Reshaping a minibinder for a CheW domain

The target is a CheW domain-containing protein from Gloeomargaritaceae, and the sequence used here may be just one domain of it.

Target sequence: MVDNSVSLPVPDAPGLEPLAGPPASDAVQGELHLRFRLNTGDELALAATGVQEVIGISPEWITPVPNVPPVVLGAYNFRGQVIWVADLGQFLGFANPLSTSRSEVSVVVVAHEGLTVGLAVDQVVGVDWLDQKGFRPAGPSTAGQAPIILGEWSGQGEGSSRVRLLQPAALLQSGRWIQGTGA

The site spans several target strands, including Q81 to W84, a loop running through T63 to P69, and helical residues such as W61, W177 and I178. The binder is a 71-residue miniprotein that meets this surface with its first strand, the following loop and a helix.

Starting design: SEYTTYITIKDPETGDKYSFYLTVYFDEDGELKLELRPDPDMPYEFDDEFYESIKKQFSFFKGVLAAELAQ

Folding the sequences together gives this model.
Amino acid sequence: MVDNSVSLPVPDAPGLEPLAGPPASDAVQGELHLRFRLNTGDELALAATGVQEVIGISPEWITPVPNVPPVVLGAYNFRGQVIWVADLGQFLGFANPLSTSRSEVSVVVVAHEGLTVGLAVDQVVGVDWLDQKGFRPAGPSTAGQAPIILGEWSGQGEGSSRVRLLQPAALLQSGRWIQGTGA
Amino acid sequence: SEYTTYITIKDPETGDKYSFYLTVYFDEDGELKLELRPDPDMPYEFDDEFYESIKKQFSFFKGVLAAELAQ
Repeated sequence: MVDNSVSLPVPDAPGLEPLAGPPASDAVQGELHLRFRLNTGDELALAATGVQEVIGISPEWITPVPNVPPVVLGAYNFRGQVIWVADLGQFLGFANPLSTSRSEVSVVVVAHEGLTVGLAVDQVVGVDWLDQKGFRPAGPSTAGQAPIILGEWSGQGEGSSRVRLLQPAALLQSGRWIQGTGA
Repeated sequence: SEYTTYITIKDPETGDKYSFYLTVYFDEDGELKLELRPDPDMPYEFDDEFYESIKKQFSFFKGVLAAELAQ
């Protein structure tokens, strides 16, 4: 008998520290997630195992590139490799462009099938355990966006706003990258 | 038809500028091609890994680039 289906998502990304350790033995099992906000105040989460790194980038190091989708802020030299940095709020259709007046842009680096991309966000909240029992899967999304948002947690002990789960693989495979060119 | 754009990417650790021309065109077989040519005035050579990363990232937008060229 080797069927021990224990979720073991431990943060591998440098510089990430859990806001709290795993819950006590009587707590609901969860997975570590990176939590972050868009400039609308909307809160999202990614499974920590899907995050390569969280970095702060001065906007001057992001090179705008012509003829790529407008949600792409530009190219960035990440550890000797070029990656795209995209404004996640604009990509999702939720937010106005991130402000360029700040000295640093928070970027969540994700990868899927050999492609690495930086997702620019307004604020990184931290790494936290999210209770899987509180998770409500999303219904069908609007056209062209399924399944980028997998579902949400609402009222995580605060009675406050929801936290929505982002799927990086679906994001990187989305048709939104193509249709957003508006030439 | 084809188009060419000039791109400079800075190394955040050294401040070095990596400048190159990106040319996008359809070849004789109708396949979309991307060519990168370092700026001839740039004083250093590009790392092969750096070049491959650029090709990979731009190839992610191959459909967008093809649509622009067809205009």

Nothing here is measured in a lab: every structure and outcome is a computer prediction. Each step changes the binder and is compared with the running best, initially the starting design.

Step 1. What does S53Q+K56R do in the binder's helix?

Prediction: It ranks far worse. Binder S53 sits against target Q81 and V82 and hydrogen-bonds to the V82 backbone, while binder K56 bonds to the backbone of target G114. The variant cannot be placed reliably on the target. Glutamine may be too long for the serine's niche, but the pair leaves the cause open.

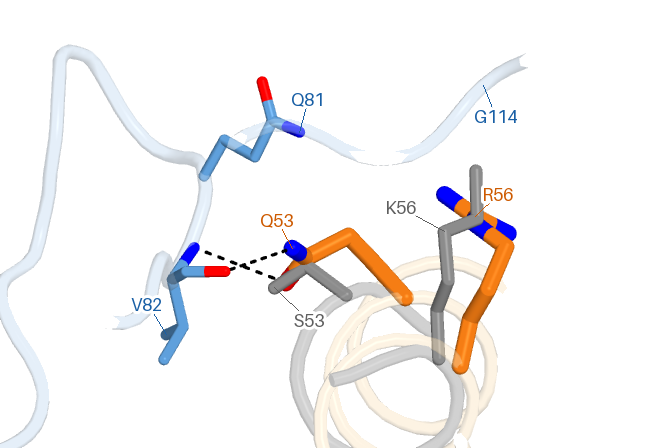
S53Q+K56R near target Q81, V82 and G114, with old side chains gray, new ones orange and target residues blue. These views use one predicted model apiece and draw its polar contacts as dashes; a bond that most other predictions lack is treated as absent in the text.

Step 2. How does F50Y+Q57F, also in the helix, fare?

Prediction: The pair is computed to be strongly unfavorable, with no dependable bound structure. Binder F50 rests on target V82. Binder Q57 lies along target V82, I83 and W84 and hydrogen-bonds to W84 and T116. A phenylalanine side chain cannot make such bonds, a plausible cost, though the hydroxyl added at position 50 could also matter.

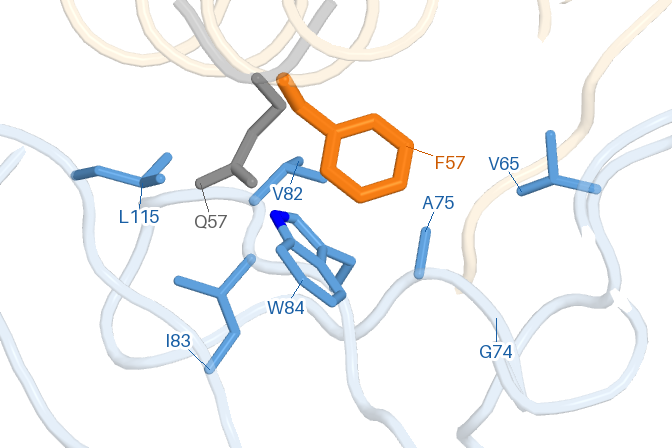
Q57F among target V65, G74, A75, V82, I83, W84 and L115.

Step 3. What about I7V in the first strand?

Prediction: It comes out far behind, and its position on the target becomes uncertain. Binder I7 only grazes target T63 and V65, so the contacts do not explain why losing one methyl group costs so much.

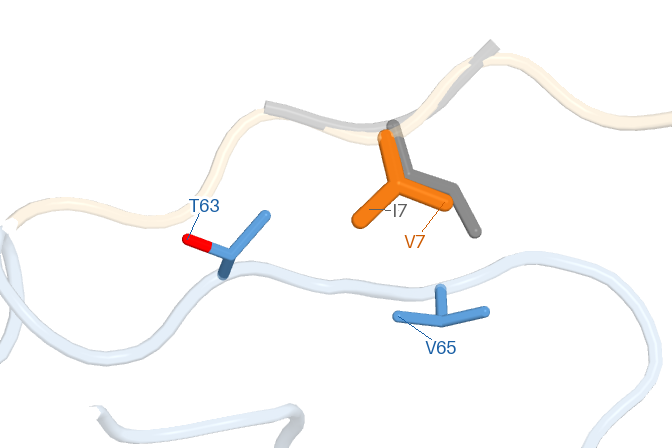
I7V beside target T63 and V65.

Step 4. What follows from P12D+S53L, in the loop and helix?

Prediction: The design ranks much lower, without a trustworthy binding arrangement. Binder P12 nestles against target W61, Y76 and N77, and aspartate would put a charge beside those aromatic rings. Leucine at binder position 53 adds bulk and removes the hydroxyl that can bond to target V82. Either could be responsible.

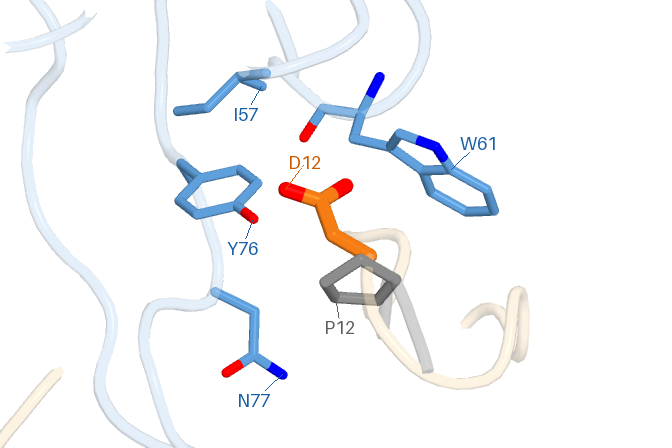
P12D, laid onto the earlier design's pose, with target I57, W61, Y76 and N77.

Step 5. How does the helix take F60M?

Prediction: The change is predicted to destabilize the complex, leaving its geometry unresolved. Binder F60 presses on target L115, L172 and W177. Methionine is also hydrophobic, so the loss suggests that this patch prefers a broad, rigid ring to a flexible chain.

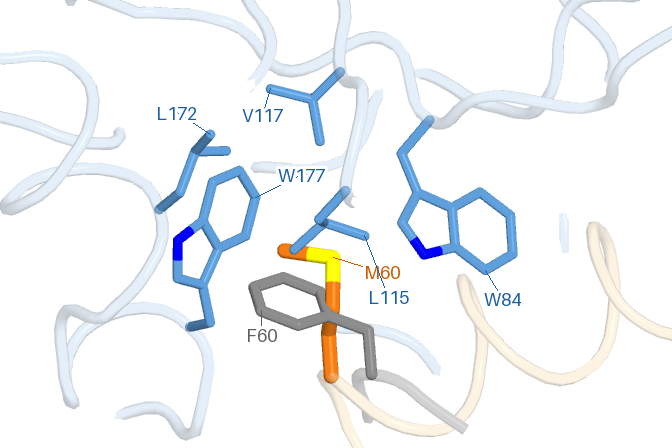
F60M among target W84, L115, V117, L172 and W177.

Step 6. Where does F46I+F61L, in a loop and the helix, land?

Prediction: It ranks lower, again with no clear placement. Binder F46 has no consistent contact with the target, whereas binder F61 fills a hydrophobic patch of target V68, P69, V72, W84 and W177. Leucine might cover less of it, or isoleucine might disturb the binder's own fold. The starting design remains the running best.

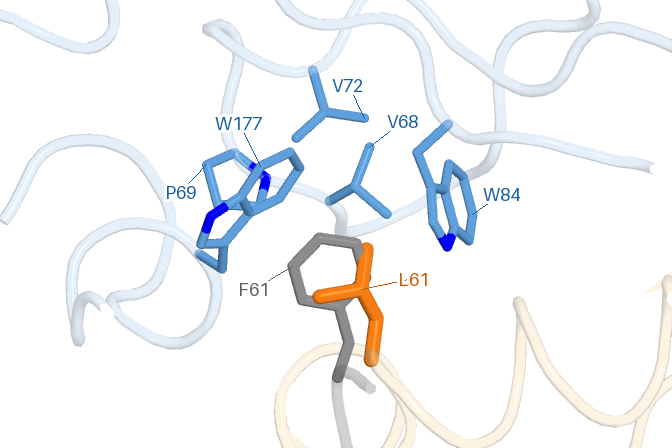
F61L among target V68, P69, V72, W84 and W177.

Step 7. What happens with T5Y+K56R, in the first strand and helix?

Prediction: The pair ranks better and becomes the running best. Binder T5 only brushes target P66, but tyrosine lies against V65 and P66 and hydrogen-bonds to the P66 backbone. Binder R56 keeps the bond to target G114 and adds one to Q81, while binder Y3 loses its packing on target N67. Both longer side chains plausibly help. Since K56R also appears in step 1, suspicion there shifts toward S53Q.

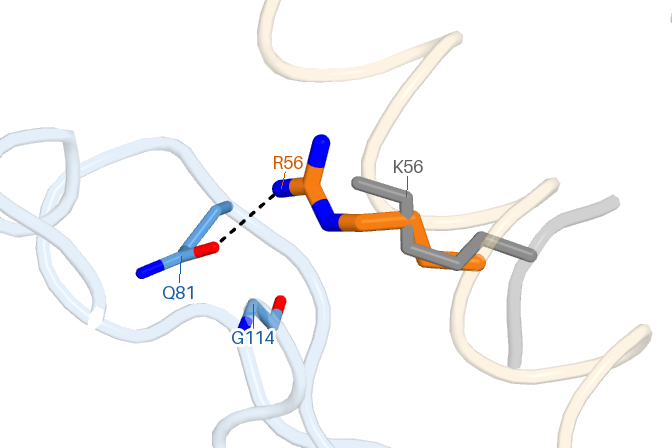
K56R beside target Q81 and G114.

Step 8. What is the effect of K10P in the first strand?

Prediction: This single change comes out ahead and is carried forward. Lysine and proline both lean on target W61. Elsewhere, binder F50 gains contact with target N77 and binder F60 loses L172. Proline's ring may suit the flat tryptophan or stiffen the binder's backbone, though the contacts do not settle the reason.

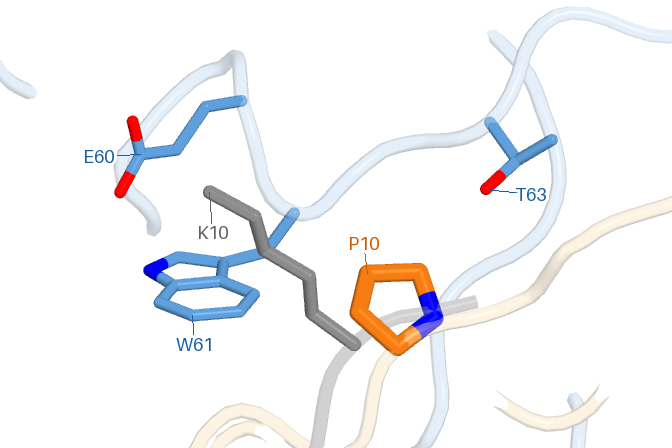
K10P with target E60, W61 and T63.

Step 9. How does P10E+F58Y, in the strand and helix, compare?

Prediction: It is computed to be highly unfavorable. Binder E10 still touches target W61. Binder F58 packs against target V65 and W84, whereas tyrosine trades V65 for V68 and bonds to the P66 backbone. Binder I9 and D11 gain contacts, but F50 loses target N77, and Q57 loses both its packing on V82 and a backbone bond to W84. That loosening, or giving up the proline, may outweigh the new hydrogen bond.

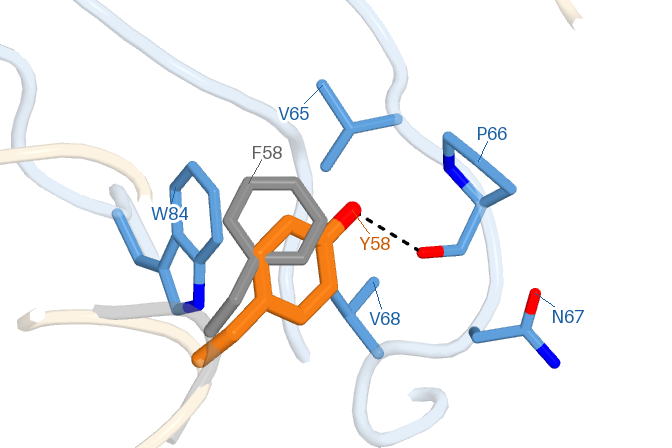
F58Y among target V65, P66, N67, V68 and W84.

Step 10. What does D11E do in the first strand?

Prediction: The ranking is essentially unchanged, and the running best stays. Both acids merely skim target W61 and N77, so the extra length seems to find nothing to grip.

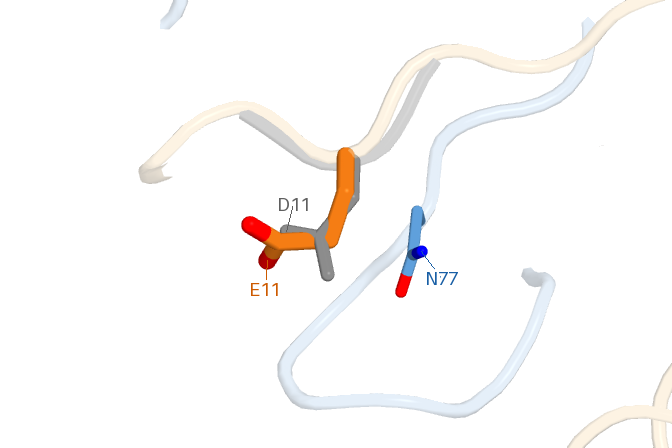
D11E beside target N77.

Step 11. What about Y3H+I9Q in the same strand?

Prediction: The design ranks far lower and has no reliable docked position. Binder Y3 hardly meets target N67 by now, but binder I9 rests on target N77 and V82. Putting a polar amide against that valine is the likelier problem, although the changes are not separated.

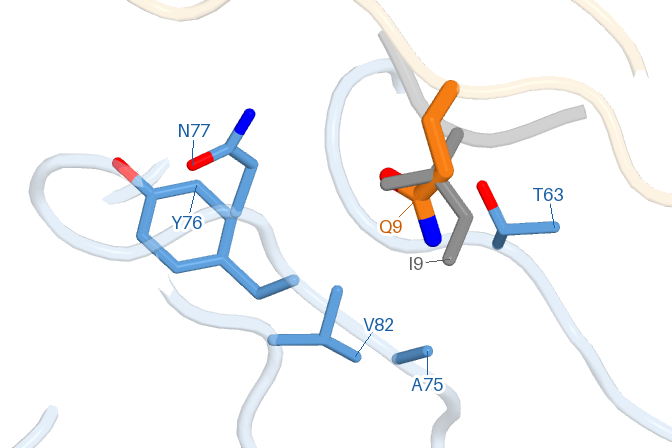
I9Q, laid onto the earlier design's pose, with target T63, A75, Y76, N77 and V82.

Step 12. How does the helix respond to F50I+R56Y?

Prediction: The pair ranks about level and is not kept. Binder I50 touches target G80, where phenylalanine reaches N77 and V82. Binder R56 only grazes target Q81 and G114 in this comparison, so its earlier bonds look unsteady; tyrosine settles against G114. Binder Q57 and F60 also gain G114 contacts, while I9 and I54 lose V82. The gains and losses may cancel.

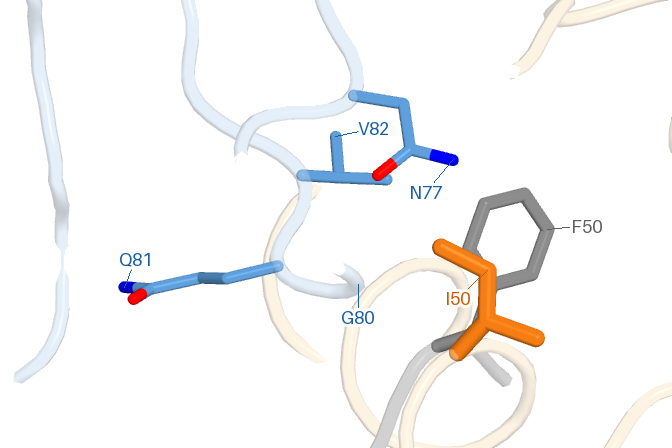
F50I with target N77, G80, Q81 and V82.

Step 13. What comes of F26Y+F61L, in the second strand and helix?

Prediction: It ranks higher and takes over as the running best. Neither residue at binder position 26 steadily touches the target. Binder L61 keeps target V68, W84 and W177 but gives up P69 and V72. Binder E68 gains a hydrogen bond to target N67, and binder Q57 loses one to W84. F61L also appears in the lower-ranked step 6, with a different partner and background, so leucine can fit here but cannot be credited with the gain.

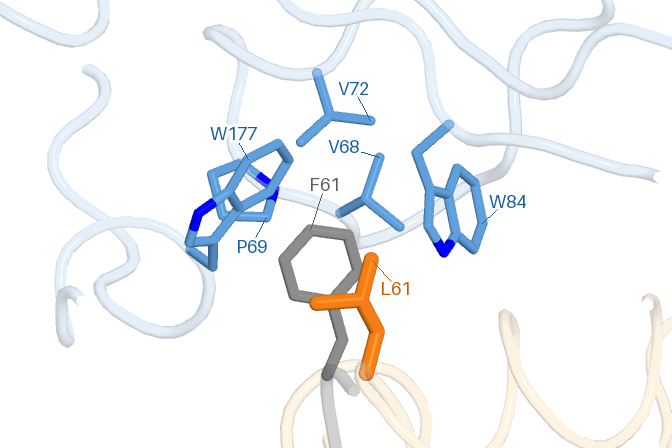
F61L with target V68, P69, V72, W84 and W177.

Step 14. Where does L34F+V64S, in the third strand and helix, fall?

Prediction: It makes little difference, so the running best stands. Binder position 34 has no lasting target contact either way. Binder V64 sits on target V68 and I178, which serine only brushes, while binder I9 picks up target A75. This part of the interface seems forgiving.

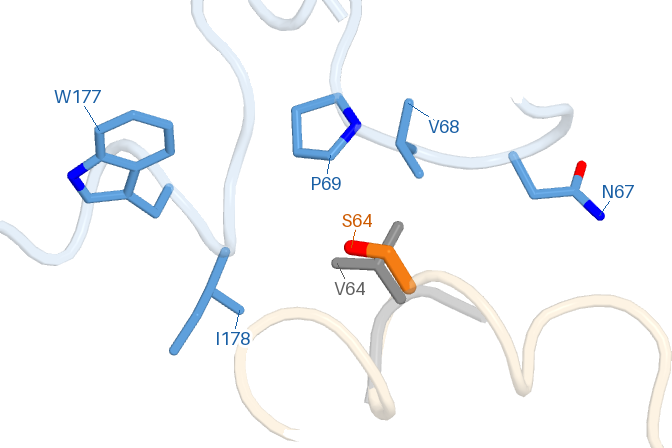
V64S near target N67, V68, P69, W177 and I178.

Step 15. What does I9A+R56Q do across the strand and helix?

Prediction: It is predicted to destabilize the complex sharply, leaving no convincing bound arrangement. Alanine is probably too short to replace binder I9 against target N77 and V82. Glutamine may also miss the bond from binder R56 to target G114, but the tolerance of tyrosine there in step 12 points more toward position 9.

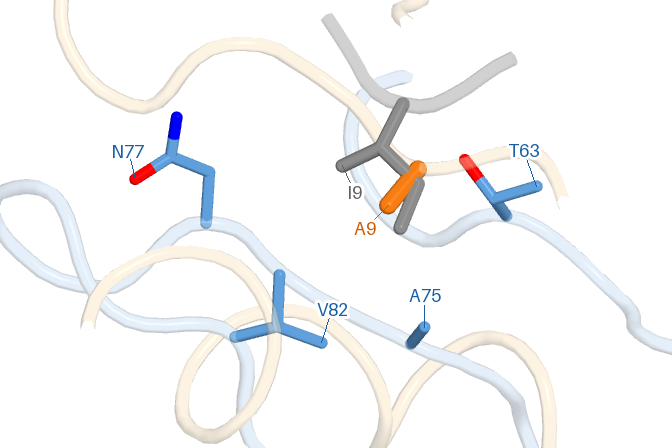
I9A, laid onto the earlier design's pose, with target T63, A75, N77 and V82.

Step 16. How does I9T+D11V fare in the first strand?

Prediction: The pair comes out behind. Binder T9 only skims target T63 and V82, losing isoleucine's packing on N77 and V82, and binder V11 stays as marginal as the aspartate. Binder I7 gains target V65, but S53 loses its packing on V82 and L61 loses V68. Threonine is branched like isoleucine, yet probably too small and polar to stand in for it.

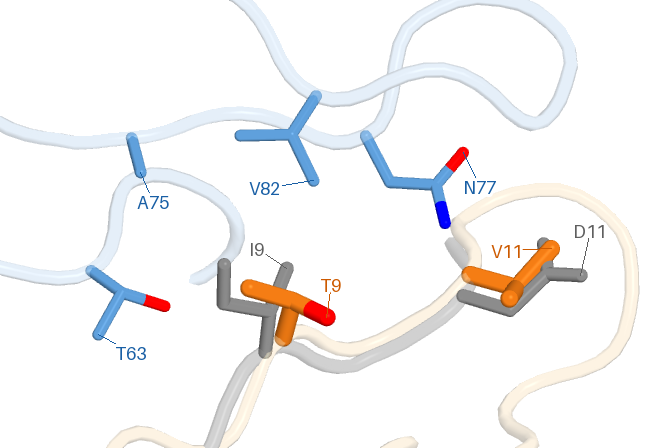
I9T+D11V with target T63, A75, N77 and V82.

Step 17. What is the effect of Q57W in the helix?

Prediction: It ranks much worse. Of binder Q57's contacts, tryptophan retains only packing on target W84. The hydrogen bonds to W84 and T116 disappear along with the packing on V82 and I83, and binder L61 loses target V68. This isolated change suggests that the site wants a slim amide able to pair with exposed backbone, in keeping with step 2.

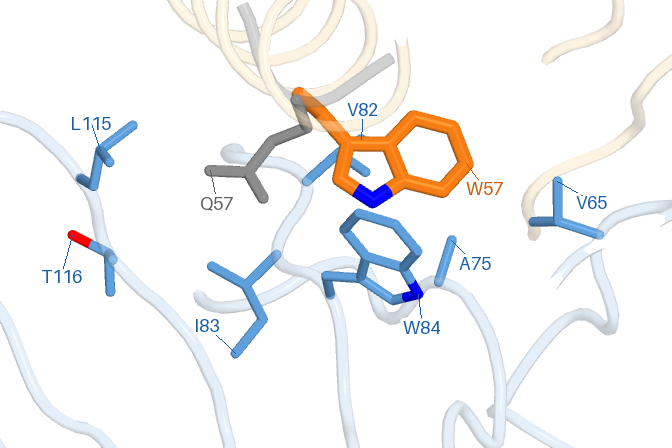
Q57W among target V65, A75, V82, I83, W84, L115 and T116.

Step 18. What about E49Q+F58N, both in the helix?

Prediction: The design falls far behind, and its placement is unclear. Binder E49 touches and hydrogen-bonds to target Q81, which glutamine could in principle still do. Asparagine at binder position 58 removes the ring lying against target V65 and W84, which seems the greater loss, though neither change is tested alone.

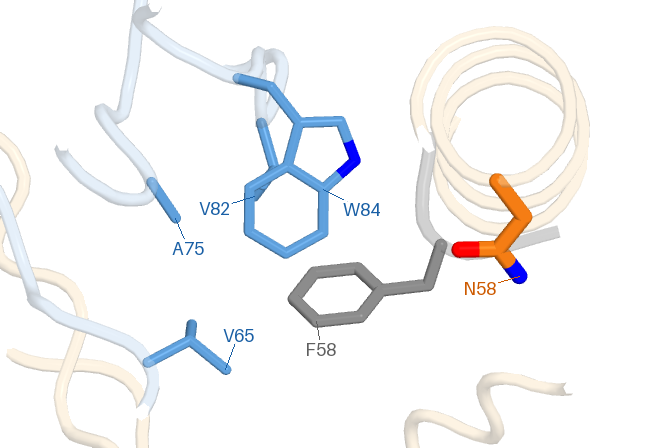
F58N among target V65, A75, V82 and W84.

The overall best is the design from step 13, carrying T5Y+K10P+F26Y+K56R+F61L. It ranks far above the start, and its interface is predicted with confidence.

Final design: SEYTYYITIPDPETGDKYSFYLTVYYDEDGELKLELRPDPDMPYEFDDEFYESIKRQFSFLKGVLAAELAQ

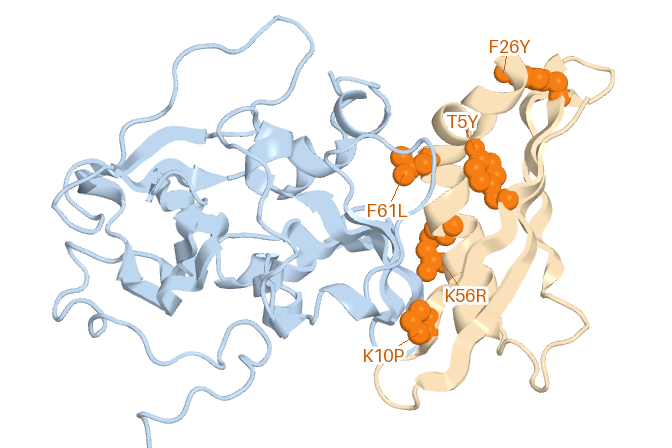
The final complex, with the target pale blue, the binder pale orange and side chains that differ from the start as orange spheres.

The predictions favor a binder with a polar anchor amid hydrophobic packing. Binder Q57 bonds to the backbone of target W84 and T116, and small S53 bonds to that of V82. Around them, binder I9, F50 and I54 cover target V82, F58 meets V65 and W84, F60 meets L115 and W177, and a large hydrophobe at 61 meets V68, W84 and W177. Along the first strand and loop, the predictions favor Y5 on target P66, a backbone bond from T8 to target T63, I7 left intact, and prolines at 10 and 12 against target W61.

Binder positions 11, 50, 56 and 64 appear to allow some variation. The clearest things to avoid are tryptophan at 57, methionine at 60 and valine at 7. Paired changes also argue, less directly, against aromatic bulk at 57 more generally, larger residues at 53, smaller or polar ones at 9, a more polar side chain at 58, and acids in place of the prolines.